The target is the UBX domain of human NSFL1 cofactor p47.

Target sequence: ESEPTTNIQIRLADGGRLVQKFNHSHRISDIRLFIVDARPAMAATSFILMTTFPNKELADESQTLKEANLLNAVIVQR

Starting minibinder sequence: SKEDVALLDVIALLQEMFSEVEEKGIEDPEKLEKVVERYAKKILKVTSSARIVEEALLNIKRRQGKFNAAQSFLYNRMLSFFKKQQ

A model of the two together, with the target as the first chain:
Amino acid sequence: ESEPTTNIQIRLADGGRLVQKFNHSHRISDIRLFIVDARPAMAATSFILMTTFPNKELADESQTLKEANLLNAVIVQR
Amino acid sequence: SKEDVALLDVIALLQEMFSEVEEKGIEDPEKLEKVVERYAKKILKVTSSARIVEEALLNIKRRQGKFNAAQSFLYNRMLSFFKKQQ
Repeated sequence: ESEPTTNIQIRLADGGRLVQKFNHSHRISDIRLFIVDARPAMAATSFILMTTFPNKELADESQTLKEANLLNAVIVQR
Repeated sequence: SKEDVALLDVIALLQEMFSEVEEKGIEDPEKLEKVVERYAKKILKVTSSARIVEEALLNIKRRQGKFNAAQSFLYNRMLSFFKKQQ
């Protein structure tokens, strides 16, 4: 509860968006789990997480949000 | 909060602007200025706060690291646009 937090906007493949608070120590894989919890059908779907500028895939999902420089970030599901 | 959501919406719009300029290879200052104006109008629908726009620009710059000349132009002109609004 005393951990630093940040807000993440997630742009979903269906055109929707989610805004959720995460701890700095949460990992990119936790964002994936949040998407699946919010949209259970996505559990059977292969999708990637990426940013737009820079345009890059977030391939190492074991990184924390702080390590990946994703504090107050917009993340895109594709 | 409203400001937290606005910040993320502005970040998303600014990322679109930077991405468009990079993809299209726009370097002409006159064309860059028109891109800034177009996105500033979209951002005004979200906020008129220069502080939020500056925070969003700094967020993007920290993540990108080094800006080229066109990207520096976009950064400075967008910030200037909103500081004039105050």

All structures and binding effects described here are computed rather than measured, so they may be mistaken.

Round 1 makes Q15T in the binder's helix 1, Q64R in helix 3 and N68S in a loop. The variant ranks worse than the starting design. Binder Q15 lies against target F53 and hydrogen-bonds to its backbone, whereas the shorter threonine only grazes the site. Binder R64 keeps contact with F53 and adds target P54, and position 68 has no lasting contact either way. Lost reach at position 15 is a plausible cause, though it is not isolated.

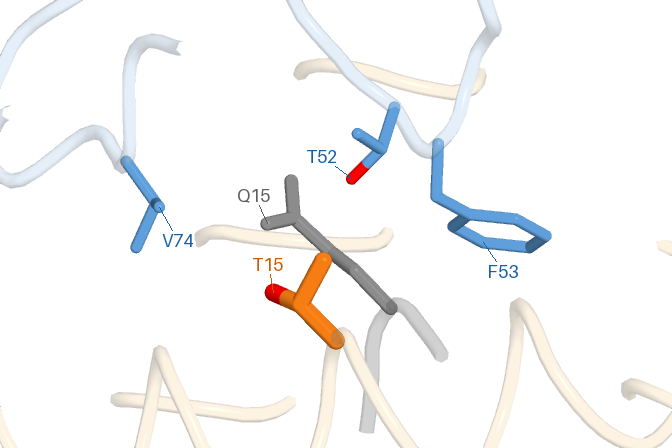
Binder edit Q15T near target T52, F53 and V74, with the old side chain in gray, the new one in orange and target residues in blue. Each close-up shows one of several predicted models, with close polar atoms joined by dashes; the text goes by what most predictions agree on, which may be fewer bonds.

Round 2 returns to the starting design and pairs Q64A with Q71E in helix 4. The pair is predicted to be neutral. Both new side chains still rest against target F53, as the glutamines did, and binder F67 joins them, while binder Q15 loses its backbone hydrogen bond. In this setting, a long side chain at position 64 appears dispensable.

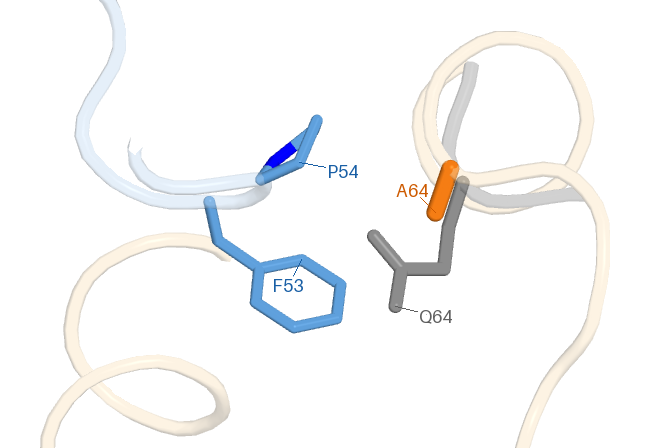
Binder edit Q64A beside target F53 and P54.

Round 3 combines the loop edit F67L with Q71E. The ranking is essentially unchanged. Binder F67 only brushes target F53, so there is probably little to lose when leucine makes no sustained contact. Binder E71 stays against the same ring.

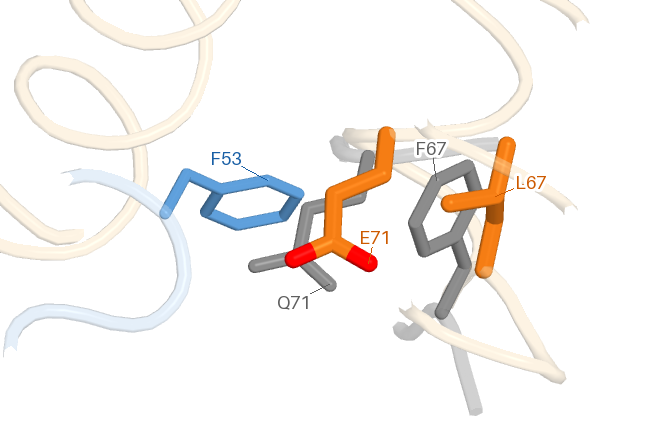
Binder edits Q71E and F67L with target F53.

Round 4 tries Q64W and Q71I. The modelled interface deteriorates sharply. Both hydrophobic residues retain contact with target F53, and the tryptophan also reaches target P54. However, binder Q15 trades its hydrogen bond to the F53 backbone for one to target T52, and binder N59 loses its bond to the backbone of target N72. Added bulk may disturb how the helices sit, although the two edits cannot be separated.

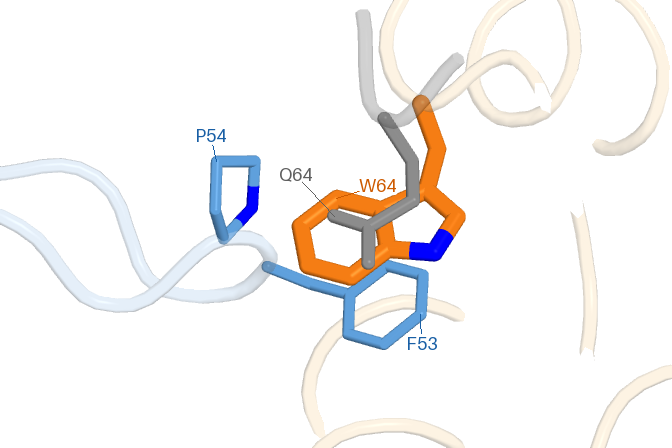
Binder edit Q64W beside target F53 and P54.

Round 5 tests Q71E alone. By the model, the variant is about as likely to bind as the starting design. Contact with target F53 becomes marginal, and elsewhere binder D9 gains a salt bridge to target R11 while some hydrogen bonds drop out. Glutamate resembles glutamine in size, and its charge seems to be tolerated here without bringing any benefit.

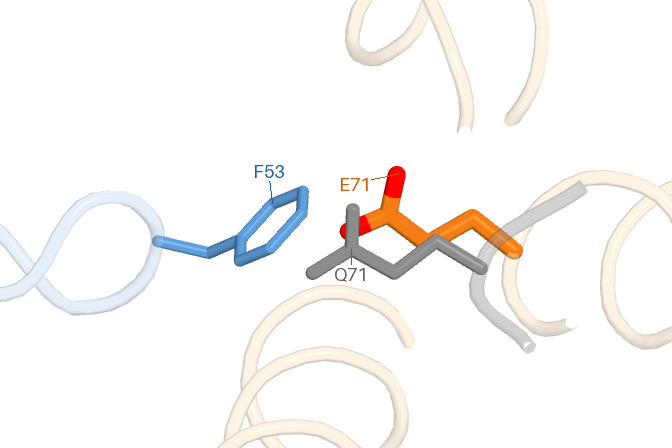
Binder edit Q71E with target F53.

Round 6 introduces Q71P and R77K, both in helix 4. The predicted effect is neutral, so the starting design remains the current lead. Proline keeps only a trace of the glutamine's contact with target F53, and neither residue at binder position 77 steadily engages the target. Tolerance of proline, which often disrupts helices, suggests that little depends on position 71.

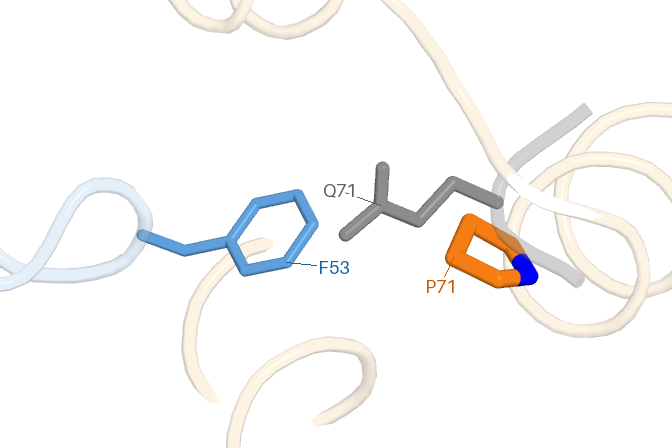
Binder edit Q71P with target F53.

Round 7 makes R63K in helix 3 together with F67L and Q71E. This ranks better, and all three edits pass into the current lead. Binder R63 lay against target P54 and hydrogen-bonded to the backbones of target N69 and L71. Lysine keeps the L71 bond and settles against target N69 and L70 instead. Binder L67 has no stable contact, and E71 remains on target F53. Since F67L and Q71E were neutral together in round 3, R63K is the likely source of the gain, perhaps because the slimmer lysine fits this target loop more easily.

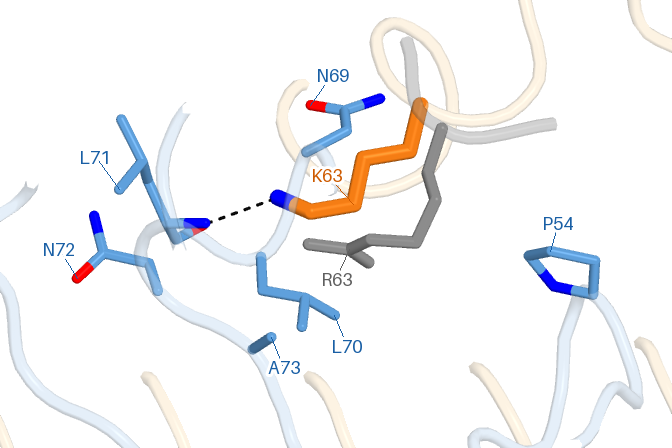
Binder edit R63K among target P54, N69, L70, L71, N72 and A73.

Round 8 makes the single edit E16D in helix 1. It is predicted to boost binding and is carried forward. Binder E16 formed a salt bridge with target R11 in the starting model but hardly meets it in the round 7 design. Aspartate restores the bridge, and binder L67 now contacts target F53. The charge is the same, so the advantage probably comes from where the shorter, less flexible side chain holds its carboxylate.

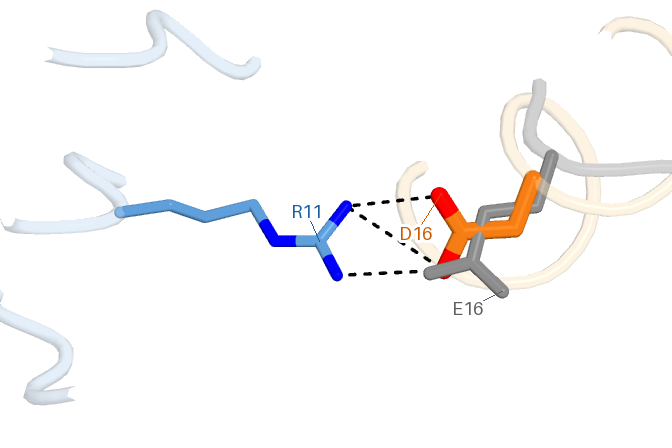
Binder edit E16D with target R11.

Round 9 applies D4T and D9E in helix 1. Together they are predicted to diminish binding and are dropped. Binder T4 still touches target N7 but lacks the aspartate's hydrogen bond to it. Binder E9 preserves the salt bridge to target R17 while losing the hydrogen bond to target Q9. These polar strand residues seem to require a particular geometry as well as a suitable charge.

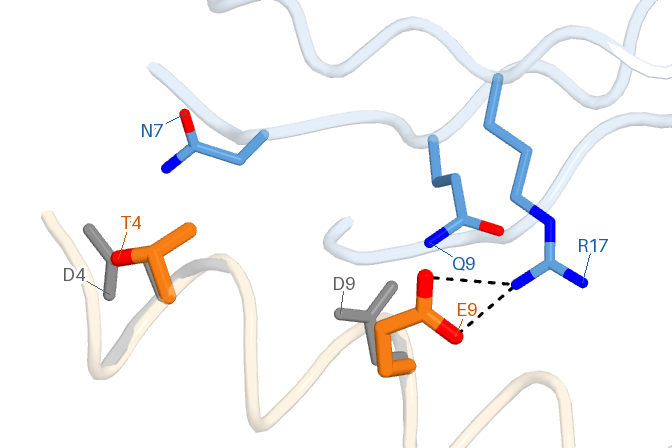
Binder edits D9E and D4T with target N7, Q9 and R17.

Round 10 tries D9N and S19Y, also in helix 1. The result ranks worse than the current lead. Binder N9 keeps the hydrogen bond to target Q9 but, being uncharged, gives up the salt bridge to target R17. Binder position 19 goes from skimming target T52 to leaning on target N55. Rounds 9 and 10 suggest that aspartate suits position 9 because it serves both partners, though each round includes a second edit that could be responsible.

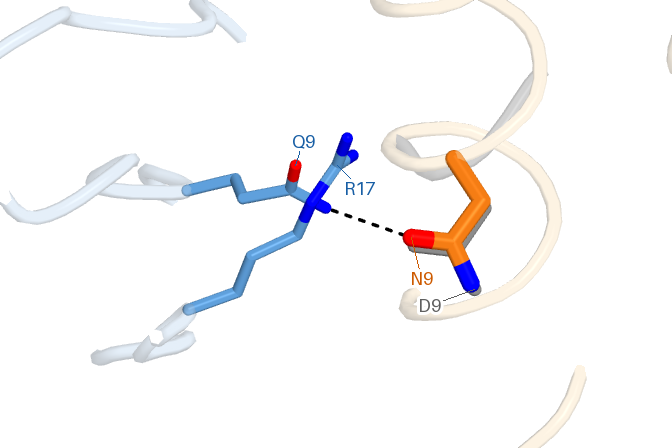
Binder edit D9N with target Q9 and R17.

Round 11 pairs A12V in helix 1 with Q64M. The model finds this variant far less likely to bind, and the current lead stands. Methionine contacts target F53 and P54, as glutamine does in the current lead. Valine keeps alanine's contact with target V74 and extends to target Q9, which loses its interactions with binder L8 and D9. Crowding by the branched valine is a reasonable inference, but a contribution from Q64M cannot be excluded.

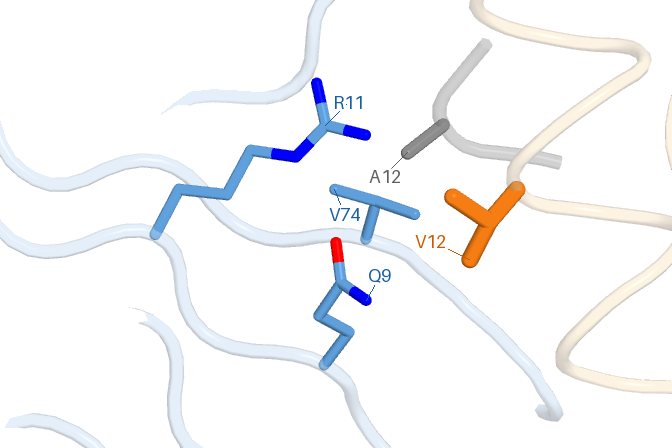
Binder edit A12V near target Q9, R11 and V74.

Round 12 tests L8Q alone, in helix 1. It is predicted to be strongly deleterious and is not kept. Binder L8 nestles among target N7, I8, Q9 and N72. Glutamine touches the same residues and adds a hydrogen bond to the backbone of target A73. Yet binder D4 loses its hydrogen bond to target N7, and binder D9 loses its bonds to target Q9 and R17. Burying a polar amide is probably costly here, and it may also shift the helix away from its neighboring polar partners.

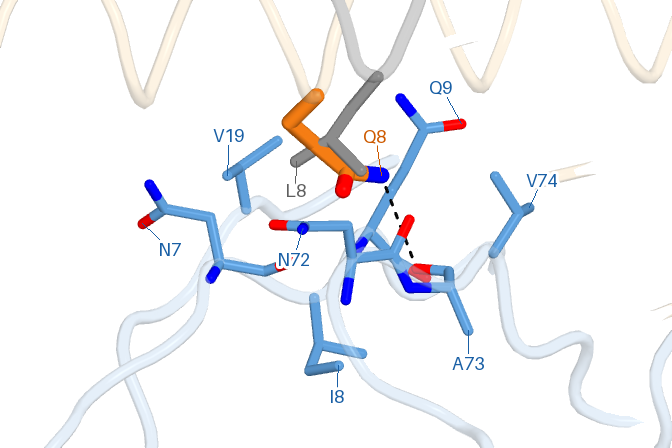
Binder edit L8Q among target N7, I8, Q9, V19, N72, A73 and V74.

Round 13 combines Q15S with Q64R. The variant ranks far worse, leaving the current lead in place. Serine loses glutamine's hydrogen bond to the backbone of target F53 and scarcely reaches that residue. Binder R64 stays on F53 but leaves target P54, and binder I11 comes off target V74. As in round 1, shortening position 15 looks costly, although both rounds also contain Q64R.

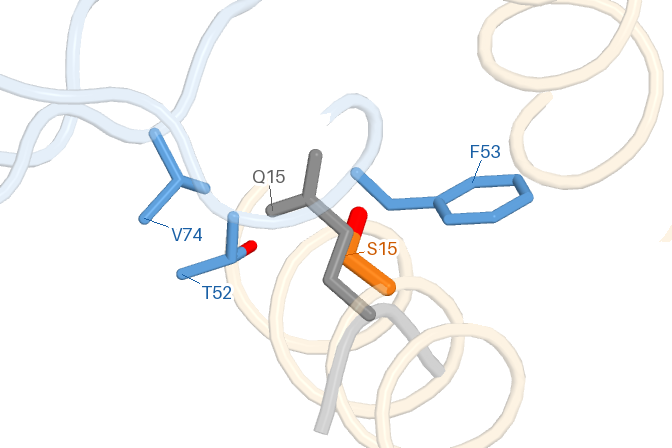
Binder edit Q15S near target T52, F53 and V74.

Round 14 makes V5I in helix 1 and R62Q in helix 3. The modelled interface improves, and both edits are kept. Binder I5, like the valine before it, makes only glancing contact with target R17 and V19. Binder Q62 forms a hydrogen bond to target N69, which arginine only brushed. That bond is the more visible explanation, but neither edit is tested alone.

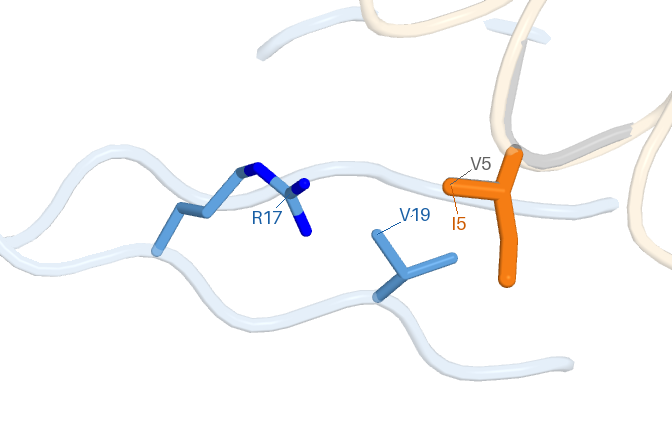
Binder edit V5I near target R17 and V19.

The best design overall is the one from round 14. It carries V5I, E16D, R62Q, R63K, F67L and Q71E, ranks far better than the starting design, and has a confidently predicted interface.

Final sequence: SKEDIALLDVIALLQDMFSEVEEKGIEDPEKLEKVVERYAKKILKVTSSARIVEEALLNIKQKQGKLNAAESFLYNRMLSFFKKQQ

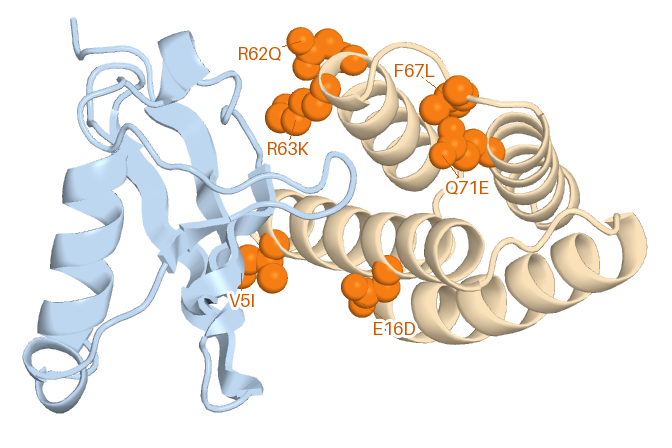
The final complex, with the target in pale blue, the binder in pale orange and side chains that differ from the start as orange spheres.

Along the target's strands, the predictions favor a helix with a compact hydrophobic center flanked by short acidic side chains. Binder L8 sits among target N7, I8, Q9 and N72, while binder I11 and A12 cover target V74. Aspartates at binder positions 4, 9 and 16 pair with target N7, with Q9 and R17, and with R11, respectively.

At the target's loops, the favored designs surround target F53 with binder Q15, F18, I60, Q64 and L67, and Q15 is long enough to hydrogen-bond to the nearby backbone. Binder position 71 also meets this ring but tolerates varied side chains. The target stretch from N69 to N72 is served by polar residues: asparagine at binder position 59, glutamine at 62 and lysine rather than arginine at 63.

The clearest thing to avoid, by the model, is a polar replacement such as glutamine for binder L8. Combined edits also argue, less directly, against enlarging binder A12, shortening Q15, replacing D4 or D9, or placing bulky hydrophobic residues at both 64 and 71. Throughout, a new contact tends not to help the prediction when it comes at the expense of this network of hydrogen bonds and salt bridges.